Client: My target is a CheW-like domain-containing protein from Cyanobacteriota, possibly just one domain of it: MTNSLDSILLTTSLDSLNLKPSPPETQRRLLRFPMSHQDSALLPLEQIGEVLRVNVRDILPVPQMPGCVLGICNWRGDMLWLVDLSQLLGYLSLDQQEQLADVLVVLVVQVNEQSIGLVVSQVNDIEYHNLQHLQPAVPGVFPPKLLPFILGSLPEDQGIVLNINAISHYPLWQRHRE

The starting design is a 66-residue minibinder: SRILRIAREVYGEKSEFATRLGEMIDRMYEQNGRDPEELVRKVRKGLEPLPPEPLEELERELAELN

Structure prediction before any mutation:
Amino acid sequence: MTNSLDSILLTTSLDSLNLKPSPPETQRRLLRFPMSHQDSALLPLEQIGEVLRVNVRDILPVPQMPGCVLGICNWRGDMLWLVDLSQLLGYLSLDQQEQLADVLVVLVVQVNEQSIGLVVSQVNDIEYHNLQHLQPAVPGVFPPKLLPFILGSLPEDQGIVLNINAISHYPLWQRHRE
Amino acid sequence: SRILRIAREVYGEKSEFATRLGEMIDRMYEQNGRDPEELVRKVRKGLEPLPPEPLEELERELAELN
Repeated sequence: MTNSLDSILLTTSLDSLNLKPSPPETQRRLLRFPMSHQDSALLPLEQIGEVLRVNVRDILPVPQMPGCVLGICNWRGDMLWLVDLSQLLGYLSLDQQEQLADVLVVLVVQVNEQSIGLVVSQVNDIEYHNLQHLQPAVPGVFPPKLLPFILGSLPEDQGIVLNINAISHYPLWQRHRE
Repeated sequence: SRILRIAREVYGEKSEFATRLGEMIDRMYEQNGRDPEELVRKVRKGLEPLPPEPLEELERELAELN
């Protein structure tokens, strides 16, 4: 019985998904995902080490952390911090959007040699774009918290590209005093 | 284990968080091939966002495991 390639793709590195013809050398592979019902964003594929499905029951909430910090989980014998990416970037949380399912989609990224899990409602598709065509983001169109994370905006309203390394400049793990 | 004891010192002896953290650490131990040095390193890395005073005490206790 032949196994589905879709099943294999869920358990492998995103780098192993280059079965399509290579794009022109000026284009980069980007992963699209929603931030809200209306807005989506893109991340360079090379910034994503792994895409996981994590059961909510396996997340340990940590007291006195910022609201965007969902908690920690056990990822292959490591502790992995899970962050609600929509909420981090100034959108409504996944829970407020009624998108906090029993099984969460997690993008594992490296920030300052530390792995963190960015929780999103779903992943859409891999797209090819020329990042040299990025335009500056226009203030007032996006949540103010999003602006430091924007690498640029694609032409023709094709979306924004994030620079996830900007997380290193935010006090993500500062204790929440309430 | 000693790691669970340290978690209780940071968050209180009877706290729900400390108990669940200890259970997570036990599962990590099984997954790391029962290698205490690797476990200690991973727990220290995972707890890094915690306040520095308890973390310094934890680091001293973890160093004594070797």

How does it sit on the target?

Consultant: This helical binder has no reliable placement on the target. Every structure and outcome here is a computational prediction, not an experimental measurement. We judge each mutant against the working design, the best so far, and substitutions always refer to the binder.

Client: What does V43Y/P51A do, in helix 3 and the loop after it?

Consultant: Neither original residue has a known target contact. The pair is predicted to be deleterious. With a larger aromatic at 43 and a less rigid loop residue, the binder still finds no settled position, so contacts offer no explanation.

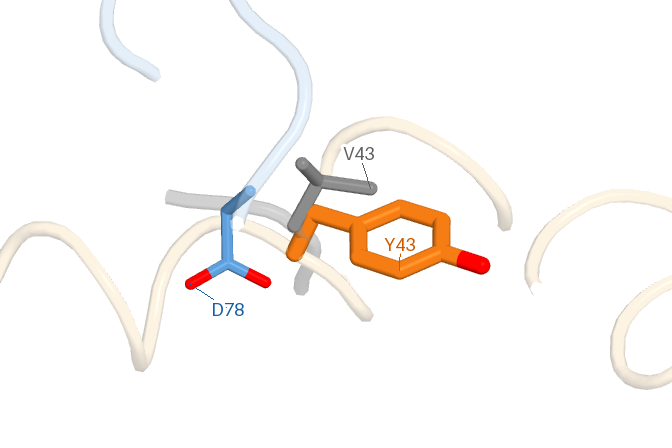
V43Y near the target's D78 in an overlay of the designs, with the old side chain gray, the new one orange and target residues blue. These views use one predicted model apiece and draw its polar contacts as dashes; the text goes by what most predictions agree on, which may be fewer bonds.

Client: And M24F/G46R?

Consultant: M24 is in helix 2 and G46 in helix 3, both without established partners. The prediction is deleterious. Both substitutions add bulk, but the placement stays uncertain, so I cannot point to a clash.

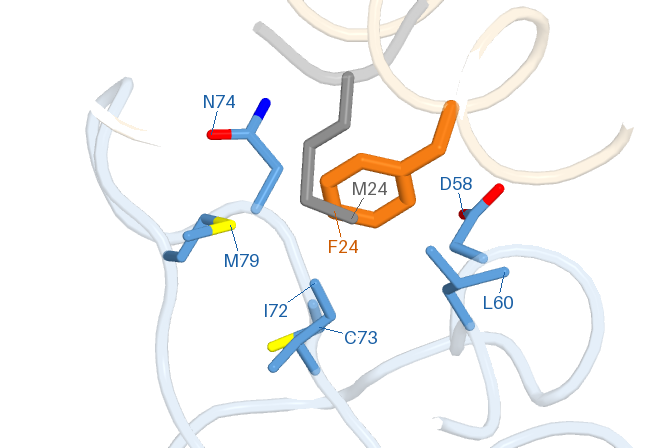
M24F with the target's L60, I72, C73 and M79.

Client: What about F17Y/K45R?

Consultant: These are conservative changes in helices 2 and 3, again with no contacts to go on. They are predicted to be deleterious. The added hydroxyl and the exchange of one positive group for another leave the binder unplaced.

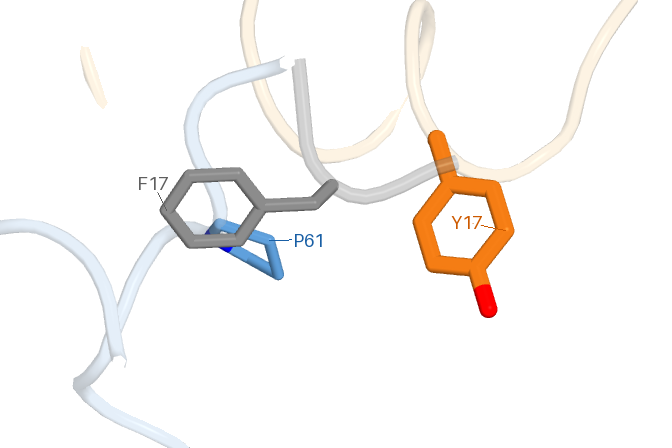
F17Y overlaid near the target's P61.

Client: How does N32D/L47E fare?

Consultant: N32 in helix 2 and L47 in helix 3 have no assignable partners. Making both acidic is predicted to be deleterious. No dependable interface appears, though burying a charge in place of leucine could strain the binder's own fold.

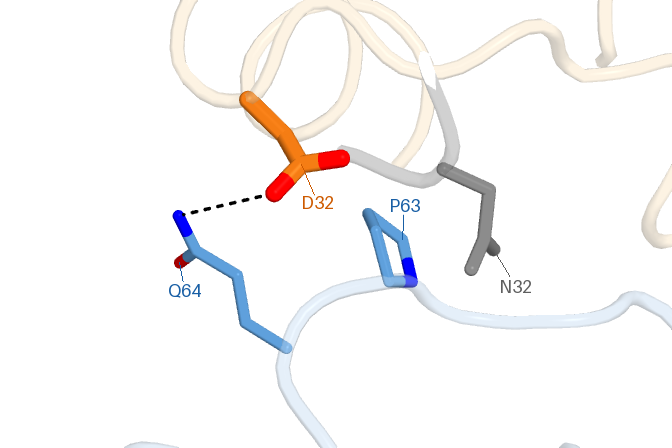
N32D overlaid near the target's P63 and Q64.

Client: And R27E/E48A?

Consultant: R27 is in helix 2 and E48 in the loop after helix 3, neither with a defined contact. This mutant is predicted to be strongly beneficial and becomes the working design. The binder now has a clear position, with E27 grazing the target's N74 and A48 grazing its R175. Such light contacts hardly explain the gain. Perhaps the original side chains hindered docking, but I cannot separate their effects.

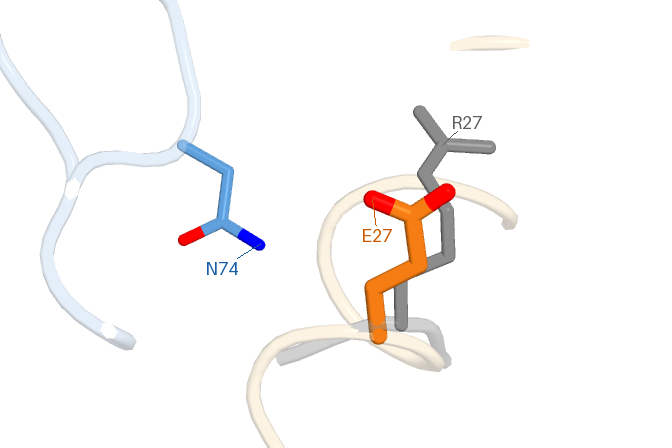
R27E beside the target's N74.

Client: What happens with R20I/L50D?

Consultant: R20, in helix 2, hydrogen bonds to the backbone of the target's R57 and I59 and rests against its L60. L50, in the loop, brushes the target's V62 and M65. The pair is predicted to be strongly deleterious, and the defined placement is lost. Isoleucine cannot make arginine's hydrogen bonds, and aspartate brings charge to a greasy patch. Either could be responsible.

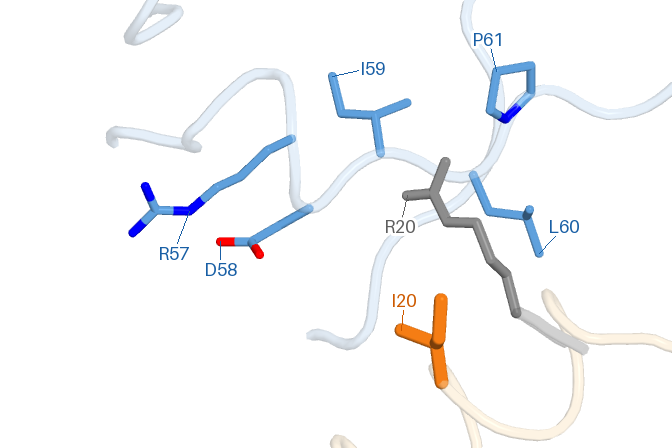
R20I overlaid with the target's R57, I59 and L60.

Client: How about M28K/P52D?

Consultant: M28, in helix 2, lies against the target's G77, D78 and M79, while P52 in helix 4 has no consistent partner. The prediction is strongly deleterious, with no reliable docking. Lysine might seem to suit the target's D78, but this spot may need methionine's nonpolar surface. Losing the proline could also disturb the start of helix 4.

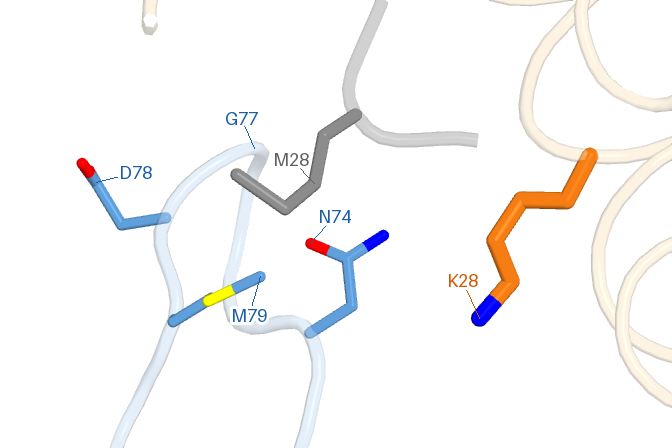
M28K overlaid with the target's G77, D78 and M79.

Client: And R20Y/L50I?

Consultant: Again, R20 holds the target's backbone at R57 and I59, and L50 skims its V62 and M65. A strongly deleterious effect is predicted, and the binder's position becomes uncertain. Tyrosine probably cannot reproduce arginine's spread of hydrogen-bond donors. Isoleucine stays hydrophobic, but branches closer to the backbone and may fit differently.

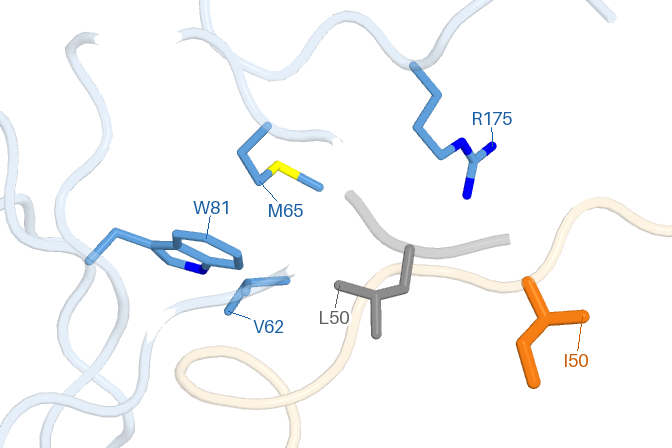
L50I overlaid with the target's V62, M65 and W81.

Client: What does R20E/E27D do?

Consultant: It alters that backbone-binding arginine and E27, which lightly contacts the target's N74. It is predicted to be strongly deleterious, leaving no settled interface. Glutamate cannot donate hydrogen bonds to backbone carbonyls, and the shorter aspartate may fall short of N74.

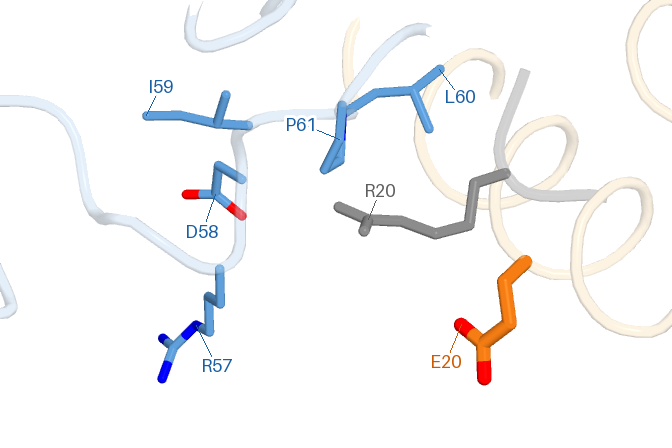
R20E overlaid with the target's R57, I59 and L60.

Client: What about F17Y/R20G?

Consultant: F17 nestles against the target's L60, V62 and P63, one helical turn from R20 and its backbone bonds. Together the substitutions are predicted to be strongly deleterious, and the binder loses its placement. Glycine removes the whole side chain and can loosen the helix, while tyrosine adds polarity at a nonpolar patch.

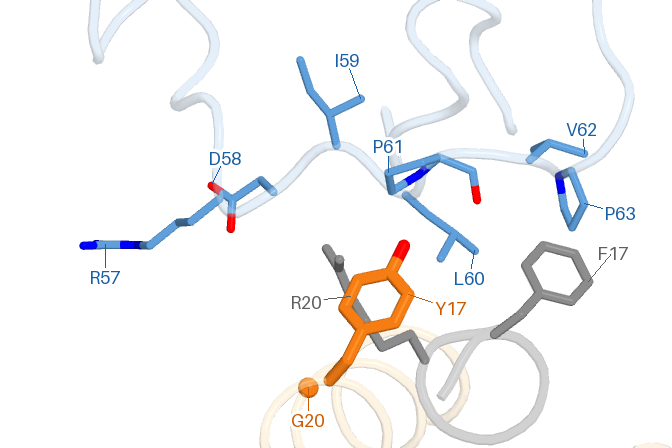
F17Y/R20G overlaid with the target's R57 through P63.

Client: And F17I/R20K?

Consultant: These are the same two residues, flanking the target's L60. The prediction is again strongly deleterious, without a dependable pose. Isoleucine lacks the broad ring, and lysine keeps the charge but lacks arginine's forked tip. Shape may matter as much as chemical class, although R20 never changes alone.

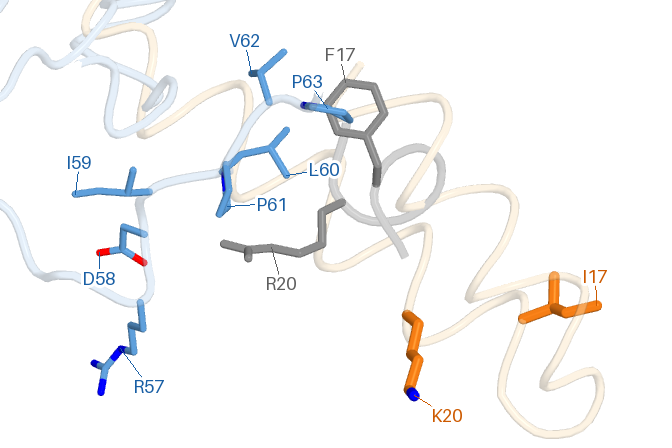
F17I/R20K overlaid with the target's R57 through P63.

Client: How does E38K/E61R fare?

Consultant: E38 in helix 3 and E61 in helix 4 make no lasting contact with the target. Reversing both charges is predicted to be beneficial, so this becomes the working design, keeping R27E/E48A. Neither new residue makes a steady contact either, so the cause is unclear. A shift in overall charge or in the binder's internal interactions might help.

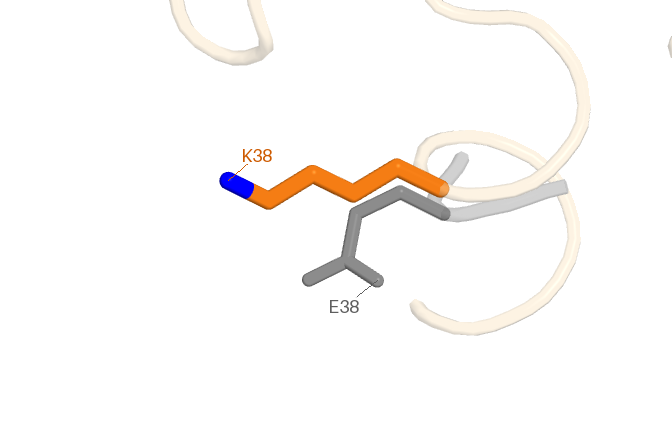
E38K, with no target residue close enough to be drawn.

Client: What happens with F17Y/L47F?

Consultant: F17 sits on the target's L60, V62 and P63, and L47 on its M79. The mutant is predicted to be strongly deleterious. Yet Y17 keeps the same partners, and F47 touches the target's I72 as well as M79. The contacts do not explain the drop. The hydroxyl or the extra bulk may fit poorly, so touching more of the target need not help.

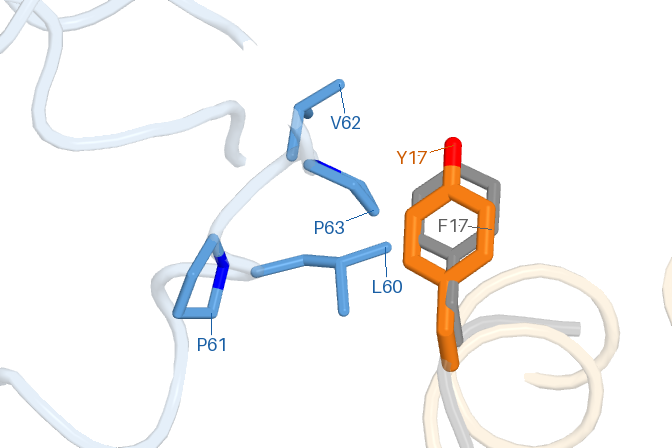
F17Y with the target's L60, V62 and P63.

Client: And N32T/L50P?

Consultant: N32 hydrogen bonds to the backbone of the target's G77, and in this working design L50 leans on the target's W81. These substitutions are predicted to be strongly deleterious, and the docking becomes unreliable. Threonine may be too short for that bond, while proline could reshape the loop and cover less of the tryptophan.

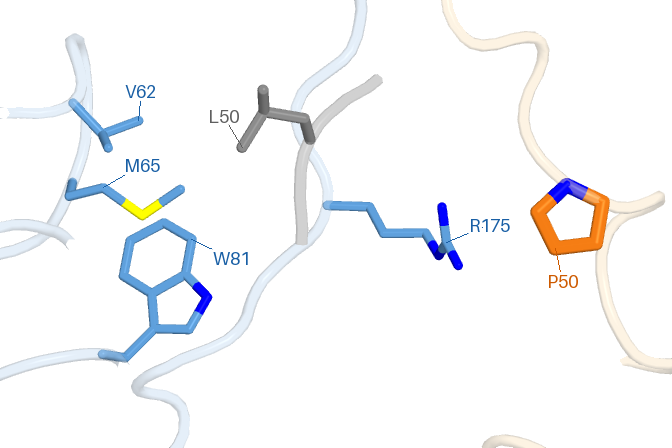
L50P overlaid with the target's V62, M65 and W81.

Client: What about I25F/L50I?

Consultant: I25, in helix 2, contacts the target's M79, and L50 its W81. The predicted effect is strongly deleterious. F25 still meets M79, and I50 reaches the target's V62 as well as W81, but the binder's M24 loses its contact with M79. The changed shapes may nudge helix 2 out of a snug fit.

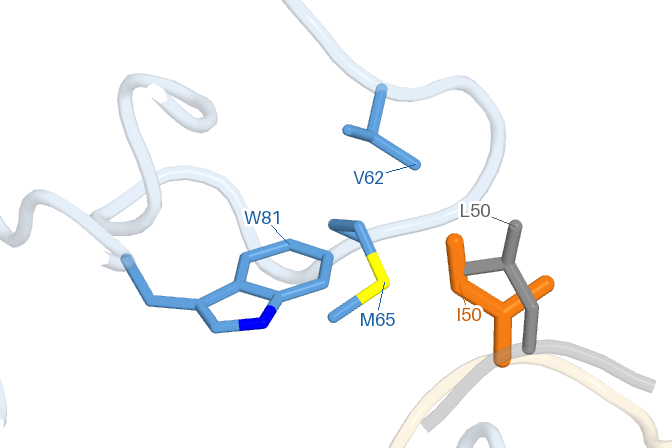
L50I with the target's V62, M65 and W81.

Client: And L47F/L50Q?

Consultant: Those leucines cover the target's M79 and W81, respectively. Replacing both is predicted to be strongly deleterious, and no clear placement survives. Phenylalanine may crowd the interface, and polar glutamine is probably a poorer partner for the tryptophan.

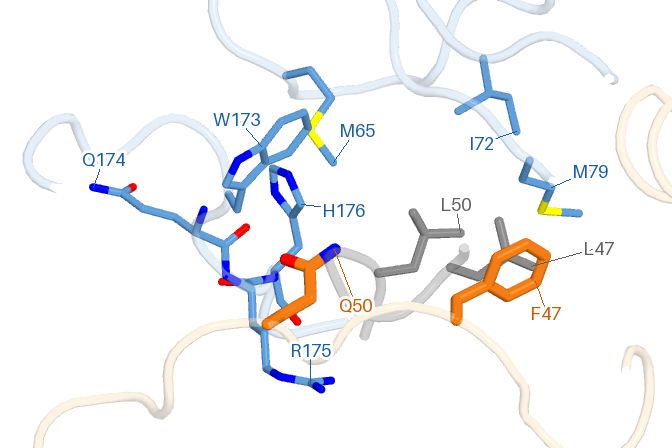
L47F/L50Q overlaid with the target's M65, I72, M79 and W173.

Client: Which design comes out best overall?

Consultant: The one carrying R27E/E38K/E48A/E61R, which is predicted to be far better than the start and has a confidently modelled interface: SRILRIAREVYGEKSEFATRLGEMIDEMYEQNGRDPEKLVRKVRKGLAPLPPEPLEELERRLAELN

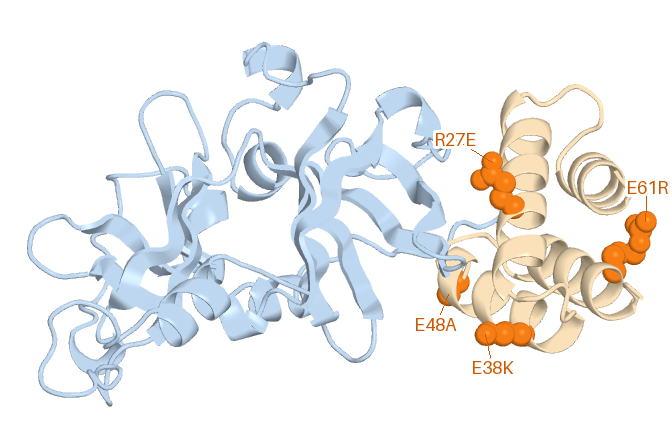
The final complex, with the target pale blue, the binder pale orange and side chains that differ from the start as orange spheres.

Client: So what does this target want from a binder?

Consultant: The predictions favor a helix with a nonpolar face and polar contacts along its edge. The binder's F17 covers the target's L60, V62 and P63, and its L21 also meets L60. The binder's M24 spans the target's L60, I72, C73 and M79, with binder residues I25, M28 and L47 also gathered around M79.

For polar contacts, they favor arginine at binder position 20, bonding to the target's backbone at R57 and I59. The binder's E27 and Q31 hydrogen bond to the target's N74, and its Q31 and N32 to the backbone of the target's G77. The binder's K42 forms a salt bridge with the target's D78.

Further along, the binder's G46 backbone bonds to the target's W81, which the binder's P49 and L50 also cover. P49 reaches the target's W173 too, and the binder's P51 its H176. The predictions also favor alanine at binder position 48, alongside E27, and positive residues at 38 and 61, away from the interface.

They disfavor replacing R20, even with lysine, changing F17 or L50, putting larger aromatics at 25 or 47, introducing charge at 28, and shortening E27 or N32. Every mutant changes a pair of residues, so each single-position preference remains an inference.